# Designing a minibinder along a strand of dihydrolipoamide acyltransferase

A lone cysteine lies on a strand running through this site on dihydrolipoamide acyltransferase from Aciduliprofundum. The sequence shown may be just one domain of the protein.

Target: MEIPENVEYEYEVEVKEELTAKQIGLNVLVFSTPCLVQAMEIAALRCVEPYLPNTHTTVGTGICIKHLKATPLGDKVKVKARLIKADVPKLEFEVEAWDYKGKVGEGKHYRYIVEKKRFEDKIREMMK

Starting binder, 84 residues: GEKTVETREIPLPDGSKIVVRVEIEDLPNGRREITVEIRLVPGPDVTLENHSVYQAAVPRPYALAEVAAILRFEFGKLERALRQ

This is the structural model for those sequences.
């Protein structure tokens, strides 16, 4: 399988109430850190998925990010993943996020290419 | 600034684990920076390629829940301290 070097994916998230820190019990209407982590993982997943056989996907194996600034309810966060190393089946990404006022977060994310059927079989076996 | 570090571990059936680390750094002007690290640590006799990678995908929502729990606990301590 061939994945282009330095492939990128970028998308935008509007901070709705269900994505705020209020939903984790902090009673603050700003984009939550768990949601930022998830958004960065989604960006990385979408970054490489088009270049994989439809029998394959990726799973996250690690992430280390900083959440630098709060983004209020109603504002938008742009999230970007860039593939910086592909040692198949291991993938390494740089991830970044911005809002209108500047950088919201940045870090590294690691994913691993898996075959969907083998993954599903392993999960089913673990649940016995 | 002042830093608070919390770590949690989520064990997996094969002896591997997911390690969740949250660092909260207090900065001037009441700003805070949060560092989140989540990683898969393979068990002693486990190869990364097969068992541990597949297992990590299932409990990943639990890893994010641990991040949320740490943040709720640490910010709750700060709120109580300010009230006293």
């Amino acid at each position: 399988m061939e994945i282009p070097e330095n492939v990128e994916y970028e998308y935008e998230v509007e901070v709705k109430e269900e994505l705020t820190a209020k939903q984790i019990g902090l009673n603050v209407l700003v984009f939550s850190t768990p949601c930022l982590v998830q958004a960065m993982e989604i960006a990385a997943l979408r970054c490489v998925e088009p270049y994989l056989p439809n029998t394959h996907t990726t799973v996250g194996t690690g992430i280390c990010i900083k959440h630098l600034k709060a983004t209020p309810l109603g504002d938008k966060v742009k999230v970007k993943a860039r593939l910086i190393k592909a040692d198949v089946p291991k993938l390494e990404f740089e991830v970044e996020a911005w809002d209108y006022k500047g950088k919201v977060g940045e870090g590294k994310h690691y994913r691993y290419i898996v075959e969907k059927k083998r993954f599903e079989d392993k999960i089913r076996e673990m649940m016995k | 600034g002042e830093k608070t570090v919390e770590t949690r571990e989520i064990p997996l059936p094969d002896g591997s684990k997911i390690v969740v680390r949250v660092e909260i750094e207090d900065l001037p002007n009441g700003r805070r920076e949060i560092t989140v690290e989540i990683r898969l640590v393979p068990g002693p006799d486990v190869t990364l390629e097969n068992h541990s990678v597949y297992q990590a995908a299932v409990p990943r929502p639990y890893a994010l829940a641990e991040v949320a729990a740490i943040l709720r606990f640490e910010f709750g301590k700060l709120e109580r301290a300010l009230r006293q």

The binder's third strand pairs with the target strand carrying that cysteine, C64. Its helix runs from target Y112 and F119 across to target I24 and L26. Every structure here is modelled, and every verdict on binding reflects a computer's rating of the interface, with nothing measured.

Each design adds mutations to the baseline, the best binder so far. Residues belong to the binder unless marked as the target's.

## The binder's helix and adjoining residues

What happens with N50K and V53M, both early in the helix?

Prediction: The design underperforms in silico and binds in a different pose. N50 only grazes target R118, while V53 rests on target T61 and Y112. After the change, K50 hydrogen-bonds to the backbone of target G60. M53 meets target C64 and makes backbone bonds to target I63 and I65, previously partners of the binder's strand. The longer side chains may not fit the original arrangement. The baseline stays.

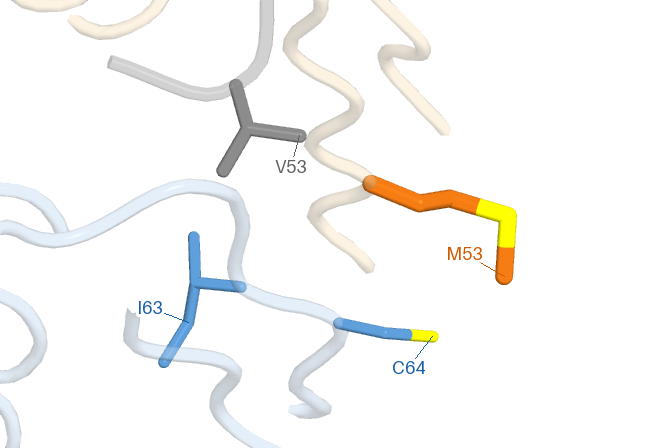
V53M near target I63 and C64, with the old binder overlaid on the new pose, the old side chain gray, the new one orange and target residues blue. Each close-up shows one of several predicted models, with close polar atoms joined by dashes; the discussion ignores those that don't recur across predictions.

How does the binder fare with L40Q in the strand and V58S and L71H in the helix?

Prediction: The predicted loss is large, and the pose shifts. L40's backbone bond to target T61 dwindles to a faint touch from Q40. V58 and L71 sit against target I123 and I24, respectively, but S58 and H71 find no lasting partner. Polar groups probably suit these greasy surfaces poorly, though no single mutation can be blamed. None is kept.

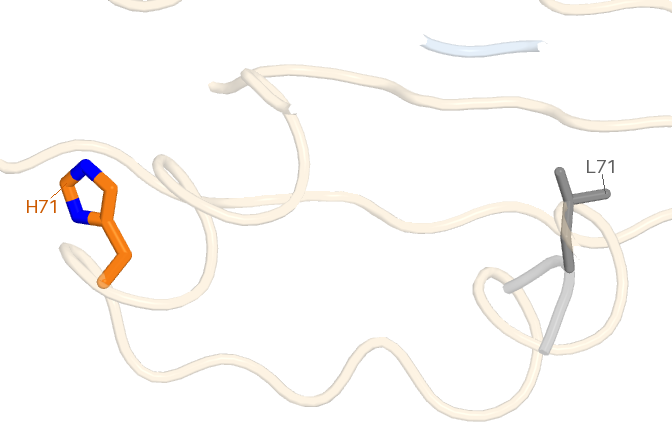
L71H, with the old binder overlaid on the new pose and no target residue near enough to draw.

What about L48D, in the loop before the helix, and P59F, within it?

Prediction: Predicted binding is stronger, and both mutations enter the baseline. Position 48 has no stable target contact either way. Neither does P59, whereas F59 leans on target M126. Nearby, E49 gains a salt bridge to target K90, and N50 packs against and hydrogen-bonds to target Y112. Removing proline may relax the helix, and aspartate can stabilize a helix's start, but their effects are not separated.

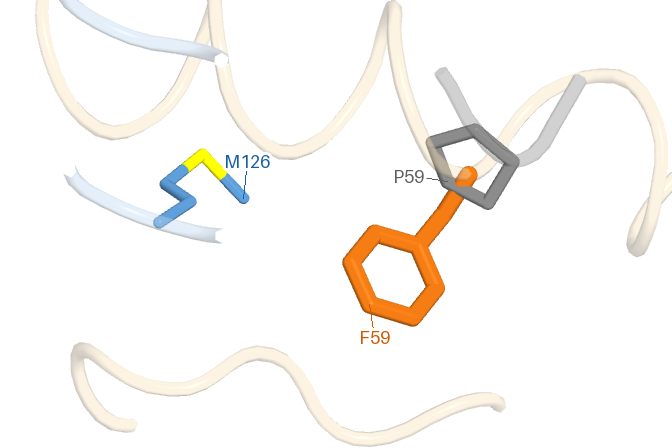
P59F beside target M126.

Now what if F59A is paired with E79D, near the helix's far end?

Prediction: The design is level with the baseline, which stands. A59 gives up the contact with target M126, and D79 loses E79's faint touch on target N27. The phenylalanine ring therefore seems dispensable, suggesting that the previous gain owes more to losing proline or to L48D.

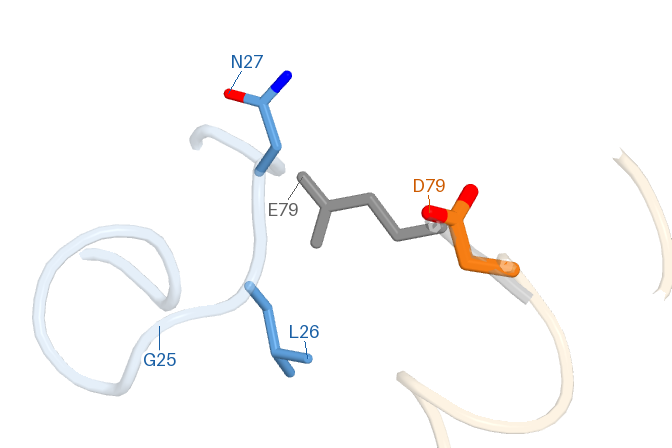
E79D with target G25, L26 and N27.

## The paired strand and the helix's far end

Does it matter if the strand mutation E33Q and the helix mutation E79N each remove a negative charge?

Prediction: Computed binding is about the same, so neither is adopted. Q33 lies against target L68 as E33 does, and N79 loses the marginal contact with target N27. Elsewhere, L64 leaves target Q38. Neither charge forms a salt bridge to the target, which may explain the indifference.

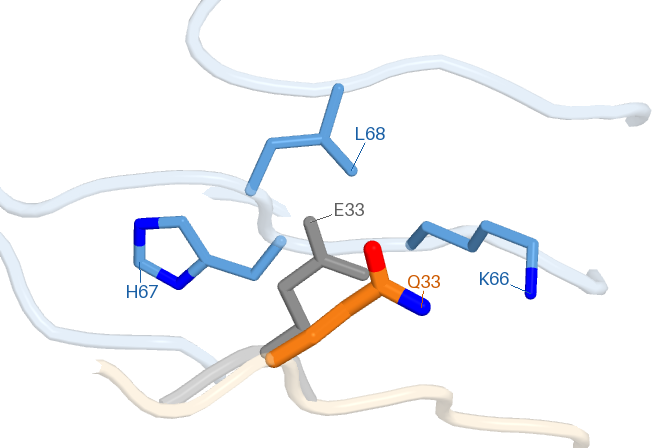
E33Q with target K66, H67 and L68.

What follows from the neighboring strand mutations E33F and I34Q?

Prediction: The design is inferior by the score and is set aside. F33 still packs on target L68. Q34 retains I34's backbone bond to target H67 and adds a hydrogen bond to target T33, while T35 gains contact with target K66. These contacts do not explain the loss.

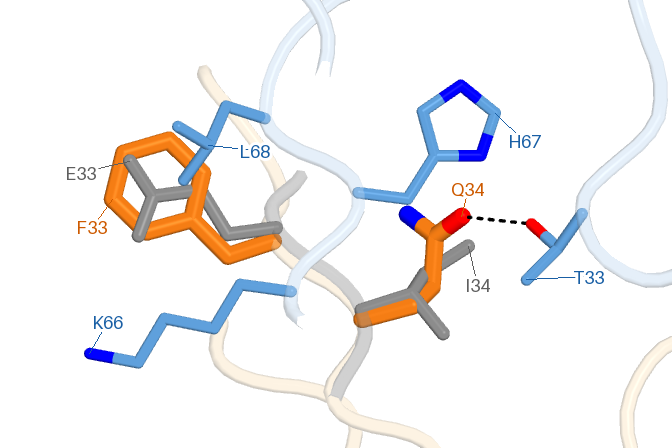
I34Q and E33F with target T33, K66, H67 and L68.

And a charge reversal in the strand, R39E, together with E79L in the helix?

Prediction: There is no clear predicted change, and the baseline holds. R39 brushes target T61 and G62, and E39 brushes only T61. L79 trades a faint touch on target N27 for packing on target V28. Both positions seem peripheral, so even a new hydrophobic contact may count for little.

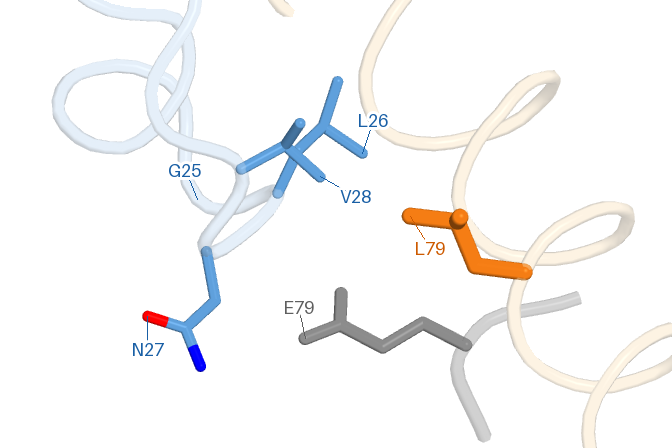
E79L with target G25, L26, N27 and V28.

## The central patch and its flanks

How do R60Y and A68E, both in the helix, compare with the baseline?

Prediction: They perform about equally in silico and are not carried forward. R60 forms a salt bridge with target E41 and rests on target G60. Y60 hydrogen-bonds to target E41 instead and covers it along with target G60, T61 and G62. E68 only skims target Q23, I24 and P34, where A68 nestles against I24. Meanwhile I34, L71 and R72 gain packing on target T33, P34 and I24, respectively. Gains and losses may cancel.

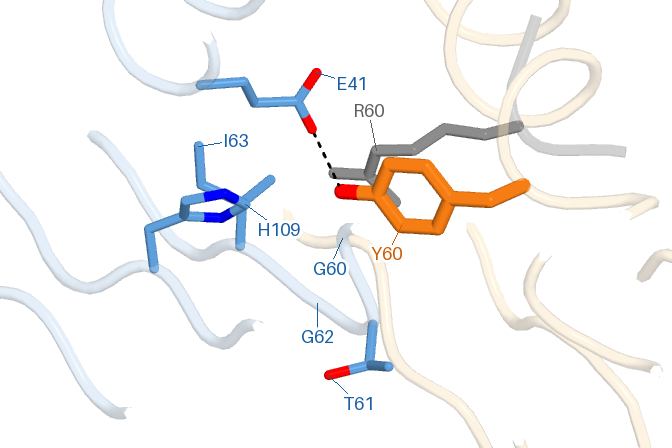
R60Y with target E41, G60, T61, G62, I63 and H109.

What do the helix mutations H51E, Y54L and R60W do together?

Prediction: They bring a predicted gain and form the new baseline. H51 hardly reaches target K122, but E51 forms salt bridges with target R118 and K122. L54 occupies the same patch as Y54, among target V114, R118, F119 and K122. W60 replaces the salt bridge to target E41 with a hydrogen bond and spreads over target G60, T61 and G62. Glycines lack side chains, leaving room for a flat ring.

Elsewhere, P13 meets target M126, T35 meets target K66, and E49 takes over N50's hydrogen bond to target Y112. N50 also stops packing there, and L64 leaves target Q38. Charge pairing and broader coverage could both help, but no mutation is isolated.

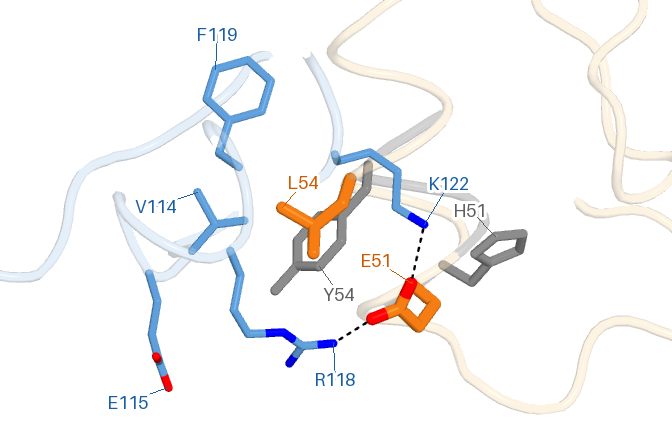
Y54L and H51E with target V114, E115, R118, F119 and K122.

What comes of V36L in the strand with N50M in the helix?

Prediction: Modelled binding is comparable, leaving the baseline in place. L36 keeps the backbone bond to target I65, while its packing moves from target V37 to I65. M50 exchanges N50's hydrogen bond to target R118 for packing on target Y112 and V114. Among other shifts, T35 hydrogen-bonds to target K66 and E37 leaves target C64. The design seems to swap contacts of similar worth.

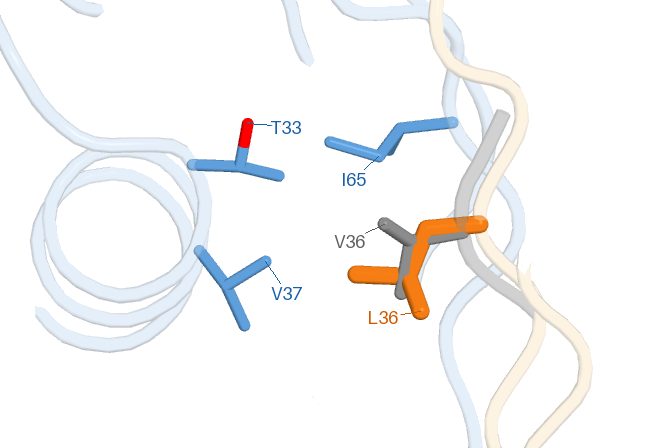
V36L with target T33, V37 and I65.

Next, how does E33V in the strand combine with R72S late in the helix?

Prediction: The result is a tie in silico, and neither is retained. V33 keeps the contact with target L68 and adds target K66, to which T35 now hydrogen-bonds. R72 lies on target G25, whereas the short S72 bonds to the backbone of target I24. Arginine's length and charge appear unnecessary here.

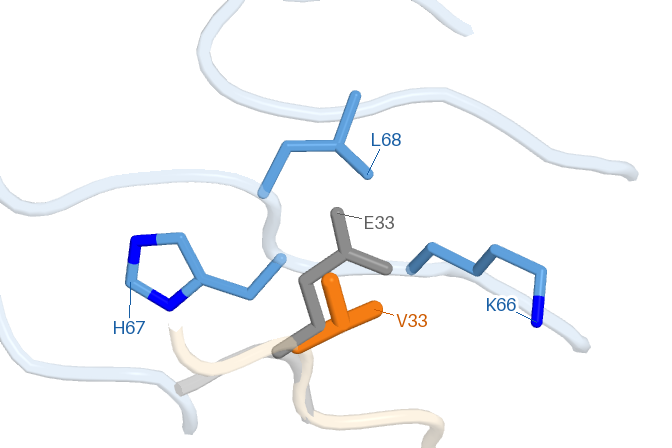
E33V with target K66, H67 and L68.

What if the strand mutation I34Q returns, this time with W60H in the helix?

Prediction: Predicted binding holds steady, as does the baseline. Q34 again keeps the backbone bond to target H67 and adds a bond to target T33. H60 still hydrogen-bonds to target E41 and packs against it, but no longer covers target G60, T61 and G62. A smaller ring seems sufficient. The tolerance of Q34 points toward E33F in the earlier loss, though the accompanying mutations and baselines differ.

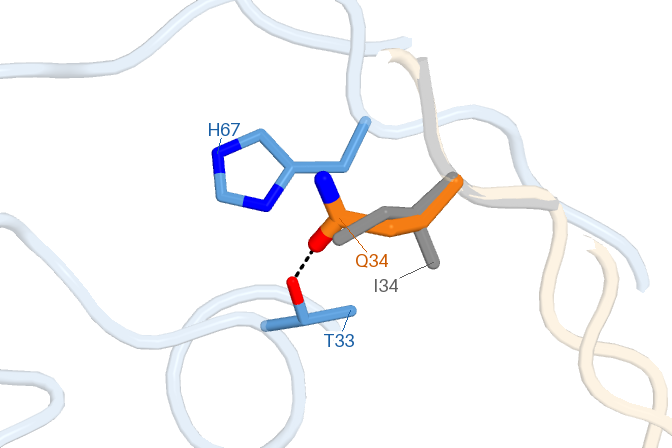
I34Q with target T33 and H67.

What is the effect of E51L and G76S, toward opposite ends of the helix?

Prediction: The design roughly matches the baseline and does not replace it. L51 packs on target K122, giving up the salt bridges to target R118 and K122. S76, like G76, scarcely reaches target L26. E49 also loses its bond to target Y112, while T35 and V58 leave target K66 and K122, respectively. E51's salt bridges thus look optional, perhaps because exposed charges are already well satisfied by water.

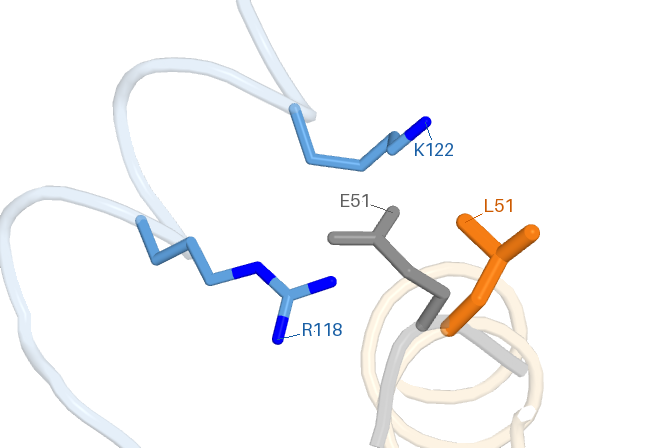
E51L with target R118 and K122.

## Around target P34 and the interface rim

What happens when E33D shortens a strand residue and A68I enlarges a helix residue?

Prediction: Neither a gain nor a loss is predicted, so the baseline remains. D33 contacts target K66 in place of L68, and I68 contacts target P34 in place of I24. L64 and L71 also reach target P34, while R72 moves from target G25 to I24. The helix seems to accommodate the bulk by redistributing its packing.

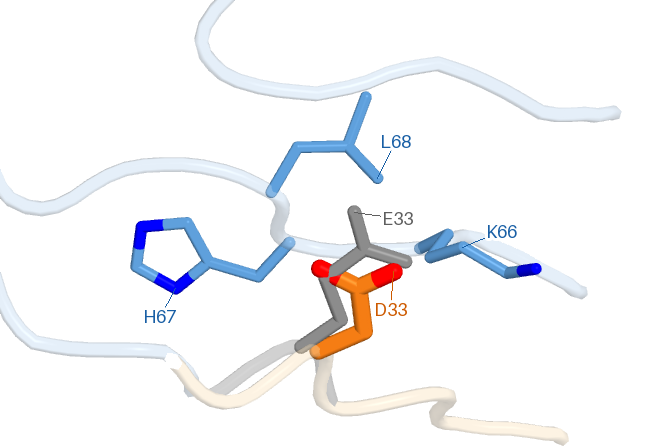
E33D with target K66, H67 and L68.

How about R31K in the strand, plus E49F and L64F in the helix?

Prediction: The score puts this design on a par with the baseline, and it is not kept. Position 31 has no settled target contact either way. F49 still packs on target Y112 but loses E49's hydrogen bond to it and the salt bridge to target K90. N50 switches its bond from target R118 to Y112. F64 extends L64's contact with target V37 to target P34, Q38 and E41. Broader packing may offset the lost polar bonds.

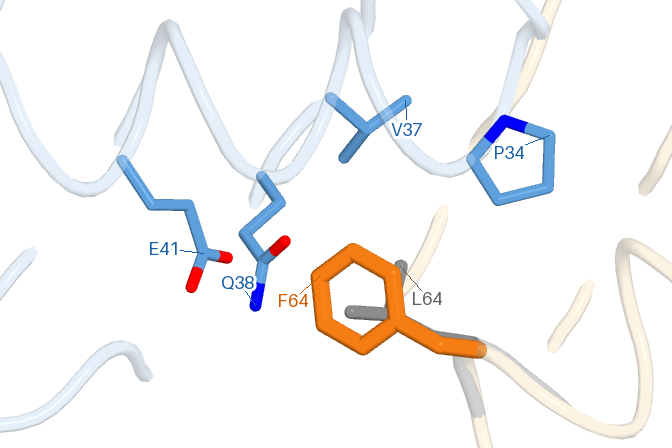
L64F with target P34, V37, Q38 and E41.

Where do the conservative helix mutations N50Q and L71M lead?

Prediction: Computed binding barely moves, and the baseline is unchanged. Q50 exchanges the hydrogen bond to target R118 for one to the backbone of target E115, and packs on target Y112 and R118. M71 keeps L71's contact with target T33 but loses target I24. Both may be tolerated because they preserve the original polar or hydrophobic character.

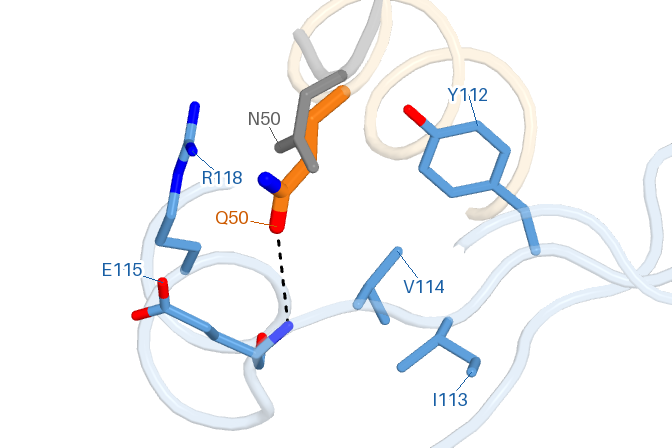
N50Q with target Y112, I113, V114, E115 and R118.

What results from R32E in the strand and L64M in the helix?

Prediction: The design performs much like the baseline in silico and is not adopted. Residue 32 merely grazes target H67 and L68 with either charge. M64 keeps target V37 and adds target P34, which L71 also reaches, while R72 leaves target G25. Position 64 appears to accept varied hydrophobic shapes.

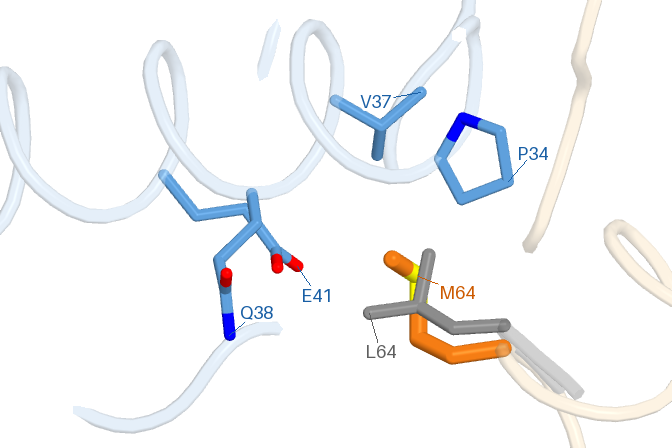
L64M with target P34, V37, Q38 and E41.

## What the target asks of a binder

The best design carries L48D, H51E, Y54L, P59F and R60W. Its predicted binding is much stronger than the starting binder's, and its interface is modelled with confidence.

Final binder: GEKTVETREIPLPDGSKIVVRVEIEDLPNGRREITVEIRLVPGPDVTDENESVLQAAVFWPYALAEVAAILRFEFGKLERALRQ

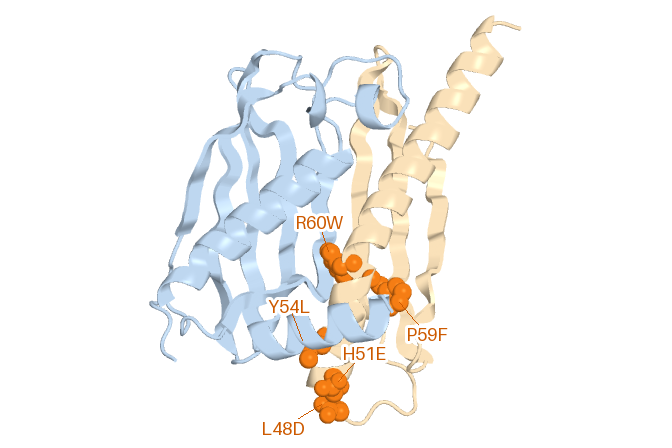
The final complex, with the target pale blue, the binder pale orange and side chains that differ from the start as orange spheres.

The predictions favor a strand whose positions 34, 36, 38 and 40 make backbone bonds to target H67, I65, I63 and T61. Beside it, they favor a helix with a hydrophobic face: V53, L54, A57 and V58 against the patch around target Y112, F119 and I123, then L64, A68, L71 and F75 toward target V37, I24 and L26.

Position 60 suits a ring that can hydrogen-bond to target E41, and position 59 accepts phenylalanine or alanine. The favored binder also has D48 before the helix, and E49 and E51 facing the target's basic residues, although these salt bridges appear replaceable. Positions 32, 39 and 79 offer little leverage.

The predictions argue against lengthening 50 and 53 together to lysine and methionine, making 40, 58 and 71 polar together, and combining F33 with Q34. Proline at 59 may also be best avoided. Because every design changes more than one residue, these lessons are firmer for combinations than for single mutations.